Tuning a nanobody against Serratia IprA

The target is the IprA winged helix-turn-helix domain-containing protein from Serratia, or possibly one domain of it: MDYQIMAAEITLTPLKKNAPALFTQDDKPTEHILALQHALTPFGKKCSFPAGKKIRLFHNGIRHWFLLQSGEMSACRDSDGLKIANFREPSLAGIAETFYPKELLFFLAESPVELLMYQESDVLETLARENLWQSLVYIQAYIIQTLSIRDKLLSGNDTYEIVCNHLHMLMNEKEAFRLSTTVPRYIQQRTQLSRSGIMKILSDLRKGDYITIEKGILYAVNRLPKRY

The starting binder is a 122-residue nanobody: QVQLVESGGGLVQAGASLRLSCAASGSTSNIRILLMGWYRQAPGKQRELVAAIFPRIGIINYADSVKGRFTISRDRAKNMVYLQMNSLKPEDTAVYYCNFVYILRGDRQESWGQGTQVTVSS

Here is the predicted structure of the unmutated complex.
Amino acid sequence: MDYQIMAAEITLTPLKKNAPALFTQDDKPTEHILALQHALTPFGKKCSFPAGKKIRLFHNGIRHWFLLQSGEMSACRDSDGLKIANFREPSLAGIAETFYPKELLFFLAESPVELLMYQESDVLETLARENLWQSLVYIQAYIIQTLSIRDKLLSGNDTYEIVCNHLHMLMNEKEAFRLSTTVPRYIQQRTQLSRSGIMKILSDLRKGDYITIEKGILYAVNRLPKRY
Amino acid sequence: QVQLVESGGGLVQAGASLRLSCAASGSTSNIRILLMGWYRQAPGKQRELVAAIFPRIGIINYADSVKGRFTISRDRAKNMVYLQMNSLKPEDTAVYYCNFVYILRGDRQESWGQGTQVTVSS
């Protein structure tokens, strides 16, 4: 079923676009992640998983960390599966769970992925031996700020603003990931908005040529009106 | 793409020193270098890290087998990286590869040199 947007009644006030500021590569602490990877070279088991695979850090009595080497992944709330972060290589997981072991999240492969899996004891020994605690602080701070940005995008915003924010987020994803999901599905997986509310807004934006959607896939986001 | 050219390899006796150099050329403007490093591969073995510099964060990593004998350094102005290899052993015999990891137009990319042979005779 093709997704359609009806646009005729959109009142225009241009919005300043901020899509790169939400998830830019310049903000990511890639050098710190790579430094950990290089120090962990004697360890790390290569693992490959198909899209849709759920990945958990605790198994066989051992807590693990992983480093995403290729592909796309999401962090999901364990209680309802809501996607709270999407990330791509390089990315490190396991920090919070090692120091405060609560099962609040699971991870989902959004594409085929390649991971390096590490036992937490090997990681902790390496961090101490190579004195990489500062690098870990930078990585965790980035993760915290990413979650804080998500909270800002949802809190205090009306439905229209939330949909617009997620259209900008989807356009900032890698092309392969963007082409793998429909716009309503992407938004429903990351927000508590109703499908009907989402579809109404997308329909109106499409009618006004503010967005381009073909067979549910987002191809363009133009200057979005401030209010609807 | 960044192109890398290694130099300084050769045949030496155990205990000697060599200095490897790696020069970056090609599209070197508007890139952000994440790391510069040296890897080596001996016959029948997998390529292994020797040393790496992460210039923006000031971290240097060495393989345990070369700590205290090898020193990695860089020339900030010329995007050059060096490997000073002292007290060479026959087990250091390998092809040595220069590696740059960098951001170009928002994408992480990786370049490798073609390698330079280092042979250490007893």

The site centres on a helical stretch of the target that includes T30, E31, H32, L34, A35 and H38, with P90 and E130 nearby. The binder's CDR1 and CDR2 lie against this stretch, its CDR3 reaches target P90, and its framework K67 pairs with target E130. Numbering runs sequentially along each chain, not by an antibody scheme.

Every structure here is a model, and every effect on binding is predicted from those models rather than measured. Each round makes one swap in the incumbent, the best design so far.

We begin with F54E in CDR2, which ranks far lower than the starting design. The phenylalanine lies against target L34, A35 and H38, and with glutamate the model finds no convincing way to dock the binder. The likely problem is that a largely nonpolar patch loses its aromatic cover and is offered a charge that prefers water.

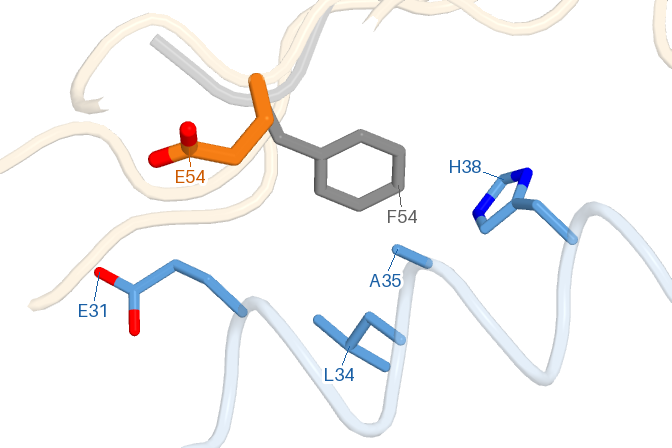
F54E beside target E31, L34, A35 and H38, with the old side chain in gray, the new one in orange and target residues in blue. Each close-up shows one of several predicted models, with close polar atoms joined by dashes; the text follows the consensus of the predictions, so the two can differ.

I57V, also in CDR2, is predicted to impair binding. The isoleucine rests on target E31 and H32, while the valine variant has no reliable placement. Valine is just one carbon smaller, which suggests that reach matters here as well as greasiness.

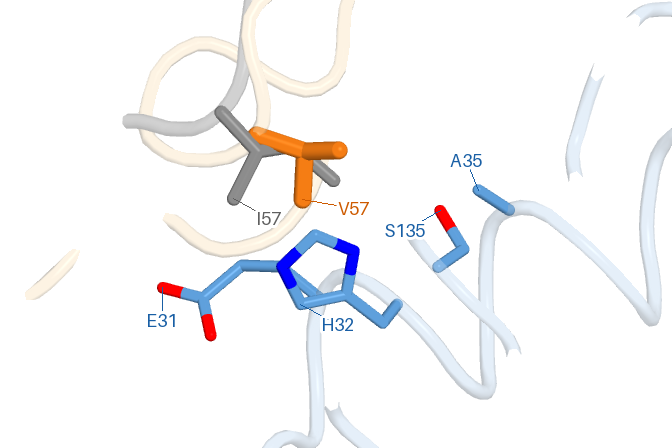
I57V with target E31, H32, A35 and S135.

Next is I103L in CDR3, and it ranks higher. The isoleucine has no lasting contact with the target, and the leucine only grazes target Q25 and D26. Meanwhile binder L35 comes off target H38, and binder R108 comes off target P90. These contacts don't explain the gain, though moving the side chain's branch point may let the loop settle differently. L103 is carried forward.

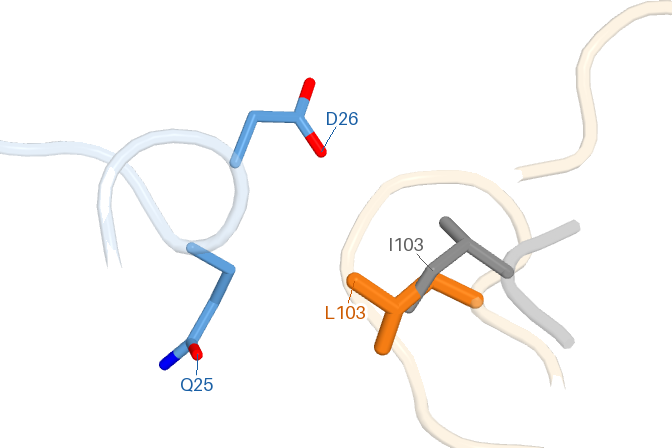
I103L with target Q25 and D26.

F54E returns on this new background and is predicted to impair binding severely. Here the ring covers target E31 as well as L34, A35 and H38, and the glutamate version again cannot be docked with confidence. Putting one acid beside another may add to the cost of losing the ring.

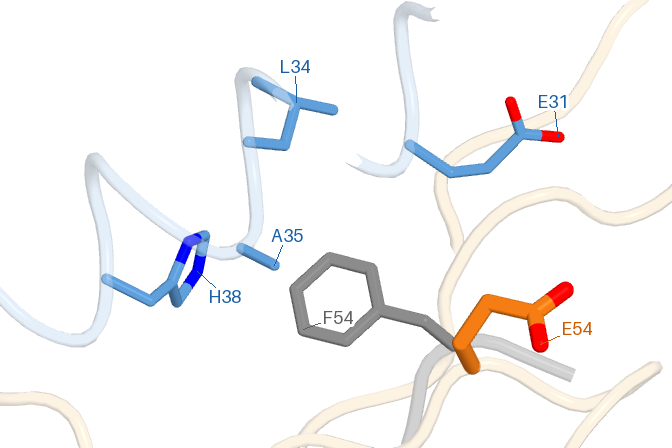
F54E with target E31, L34, A35 and H38.

The CDR2 swap N61R is predicted to improve binding. Asparagine only brushes target A35 and H38. Arginine lies along target H38 and A39, hydrogen-bonds to H38 and forms a salt bridge with target E130. Elsewhere, binder L35 regains target H38, while binder R108 gives up a salt bridge it had with target E89. Length and charge probably both help: the arginine's stem can rest on the helix while its positive tip reaches an acid. R61 joins L103 in the incumbent.

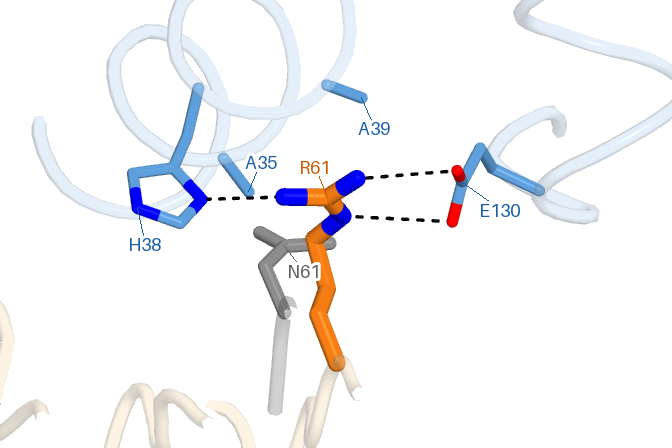
N61R with target A35, H38, A39 and E130.

In CDR1, L35F ranks lower. The leucine sits against target L34 and H38, but phenylalanine keeps only H38. The binder also shifts on the target, and its framework Y39 loses a hydrogen bond to that histidine. The larger, stiffer side chain seems to disturb the fit around H38.

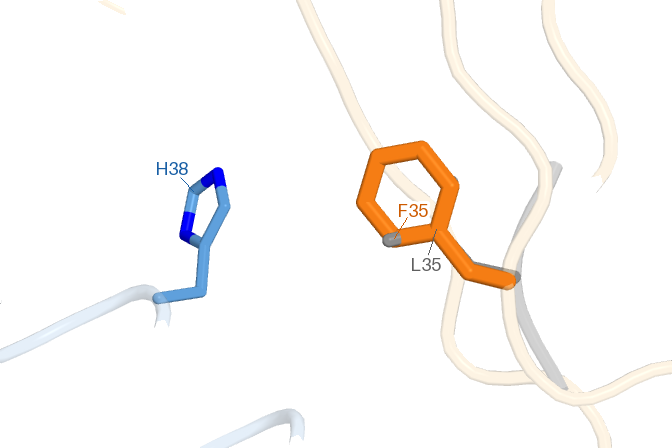
L35F with target H38.

R32K, another CDR1 swap, is predicted to impair binding. The arginine hydrogen-bonds to the backbone of target K28 and forms a salt bridge with target E31. Lysine merely skims E31, and binder L34 loses its hold on target T30. Positive charge alone appears insufficient, perhaps because arginine's broad tip can serve a backbone carbonyl and an acid at once.

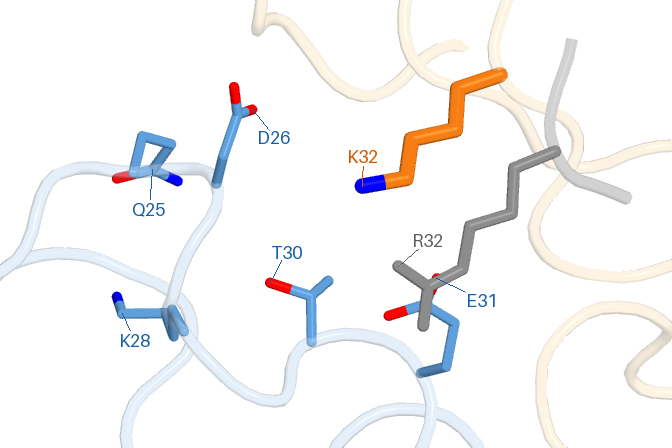
R32K with target Q25, D26, K28, T30 and E31.

With R105Q in CDR3, the ranking is essentially unchanged. Neither side chain holds a contact with the target, so this charge seems dispensable. Binder L35 slips off target L34 and H38 without an evident penalty. The incumbent stays.

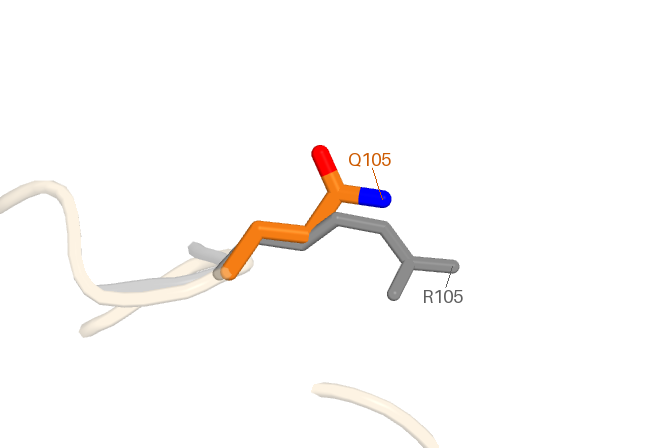
R105Q, with no target residue near enough to draw.

I59V in CDR2 also ranks about level. Isoleucine lightly touches target A35, L132 and S135, whereas valine settles against L132. Binder R108 picks up target L34 as binder L35 lets go of it. The same trimming that ranked lower at position 57 is tolerated here, plausibly because I59 is only loosely engaged. It is not carried forward.

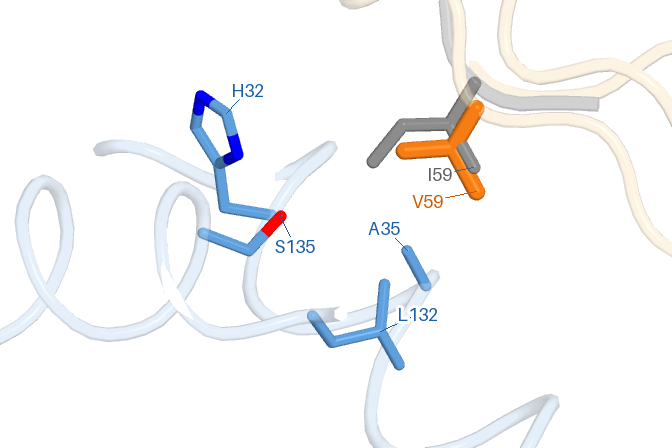
I59V with target H32, A35, L132 and S135.

The binder's L34V, in CDR1, makes little difference to predicted binding. Its leucine lies against target T30, E31 and L34, and valine keeps E31 and L34. The binder shifts, bringing its L103 onto target T30 and taking its L35 off target L34. That handover of T30 may offset the shorter side chain. The incumbent keeps its leucine.

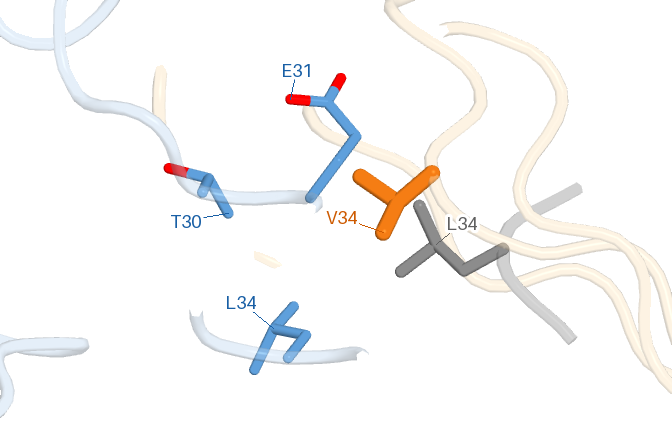
Binder L34V with target T30, E31 and L34.

Back in CDR3, R105T ties with the incumbent and is not adopted. Threonine, like arginine, finds no stable partner on the target. Binder R108 recovers its salt bridge with target E89, and binder L35 loses target L34. Taken with the glutamine result, this suggests that the target asks little of position 105.

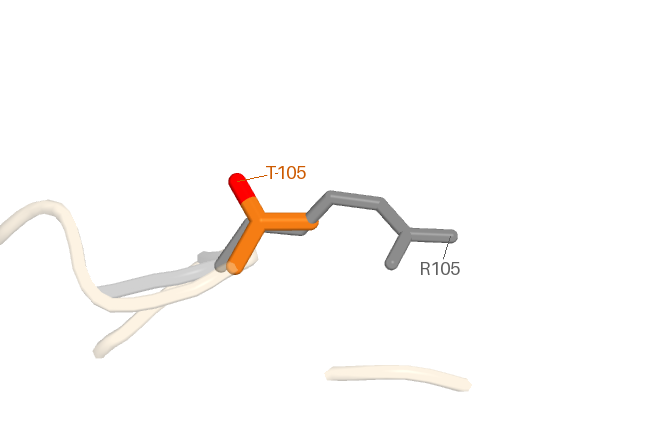
R105T, with no target residue near enough to draw.

R32Y in CDR1 ranks far lower. The arginine's links to target E31 and the K28 backbone give way to a complex the model cannot place with confidence. Tyrosine can donate a hydrogen bond, but it is neutral and bulky. Together with lysine, it points to a need for both the charge and the shape of arginine.

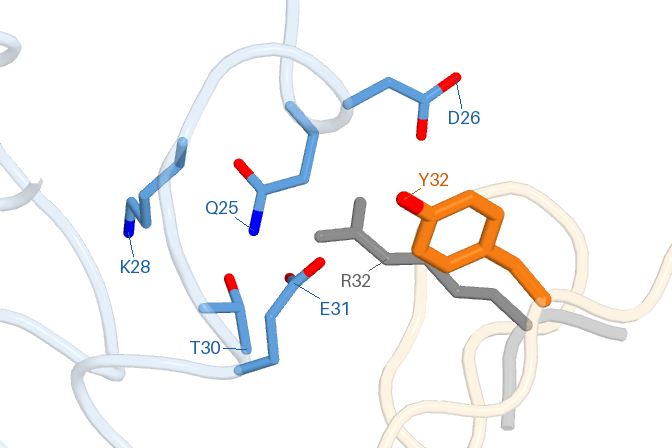
R32Y with target Q25, D26, K28, T30 and E31.

G106H in CDR3 leaves predicted binding about where it was. Glycine grazes target Q25, and histidine grazes Q25 and D26, while binder L35 again loses target L34. There seems to be room for a ring but little for it to grip, and the incumbent keeps G106.

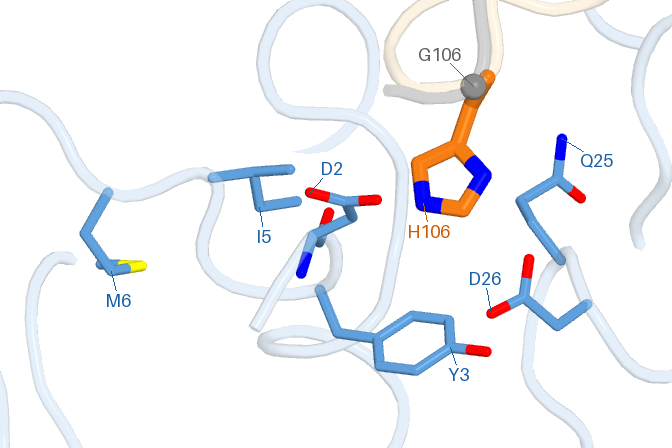
G106H with target D2, Y3, I5, M6, Q25 and D26.

R108I, in the same loop, is predicted to improve binding. In the incumbent, the arginine makes only glancing contact with target L34 and Q37. Isoleucine instead nestles against target P90, although binder L35 loses target L34. The arginine's partners have changed from model to model, so a compact hydrophobic side chain may be a steadier match for the proline ring. I108 is kept.

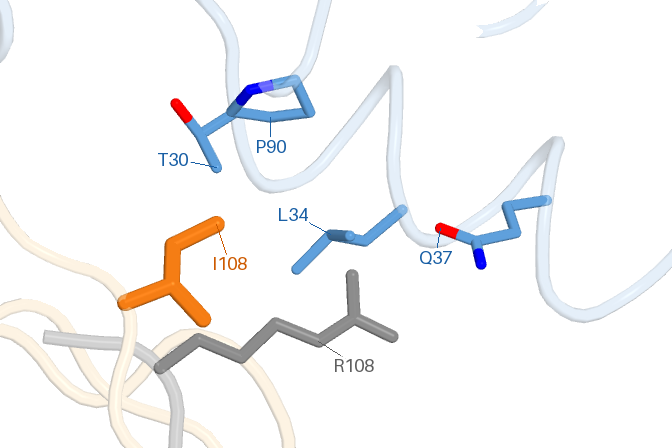
R108I with target T30, L34, Q37 and P90.

The best design overall carries I103L, N61R and R108I. It ranks far higher than the start, and its modelled interface is moderately confident. Its sequence is: QVQLVESGGGLVQAGASLRLSCAASGSTSNIRILLMGWYRQAPGKQRELVAAIFPRIGIIRYADSVKGRFTISRDRAKNMVYLQMNSLKPEDTAVYYCNFVYLLRGDIQESWGQGTQVTVSS

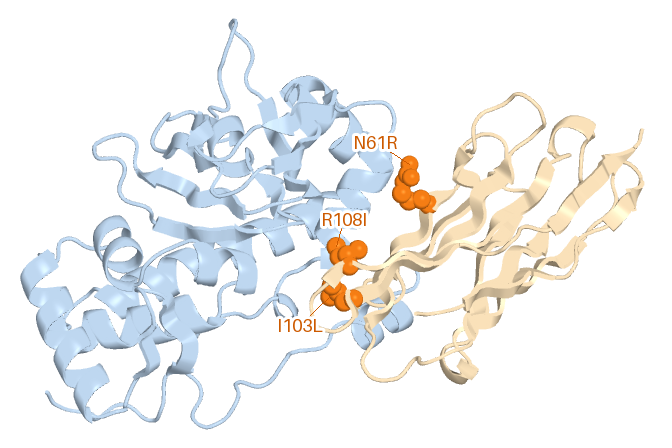
The whole final complex, with the target in pale blue, the binder in pale orange and the side chains that differ from the start as orange spheres.

So what does this target want? The predictions favor nonpolar cover along its helix: binder F54 over target L34, A35 and H38, a full-length isoleucine at binder 57 against target E31 and H32, and leucine at binder 35 beside target H38. They favor arginines flanking that core, with binder R32 linking target E31 to the backbone of D26 and K28, and binder R61 linking target H38 to E130. In CDR3 they prefer isoleucine at 108 against target P90 and, for less clear reasons, leucine at 103.

The final model also has binder R56 paired with target E31, binder D107 with target K174, and binder Y39 and L49 against target H38, though no swap tests these. Binder positions 34, 59, 105 and 106 tolerate the swaps tried. The predictions argue against an acid at 54, a shorter side chain at 57, a phenylalanine at 35, and lysine or tyrosine in place of R32.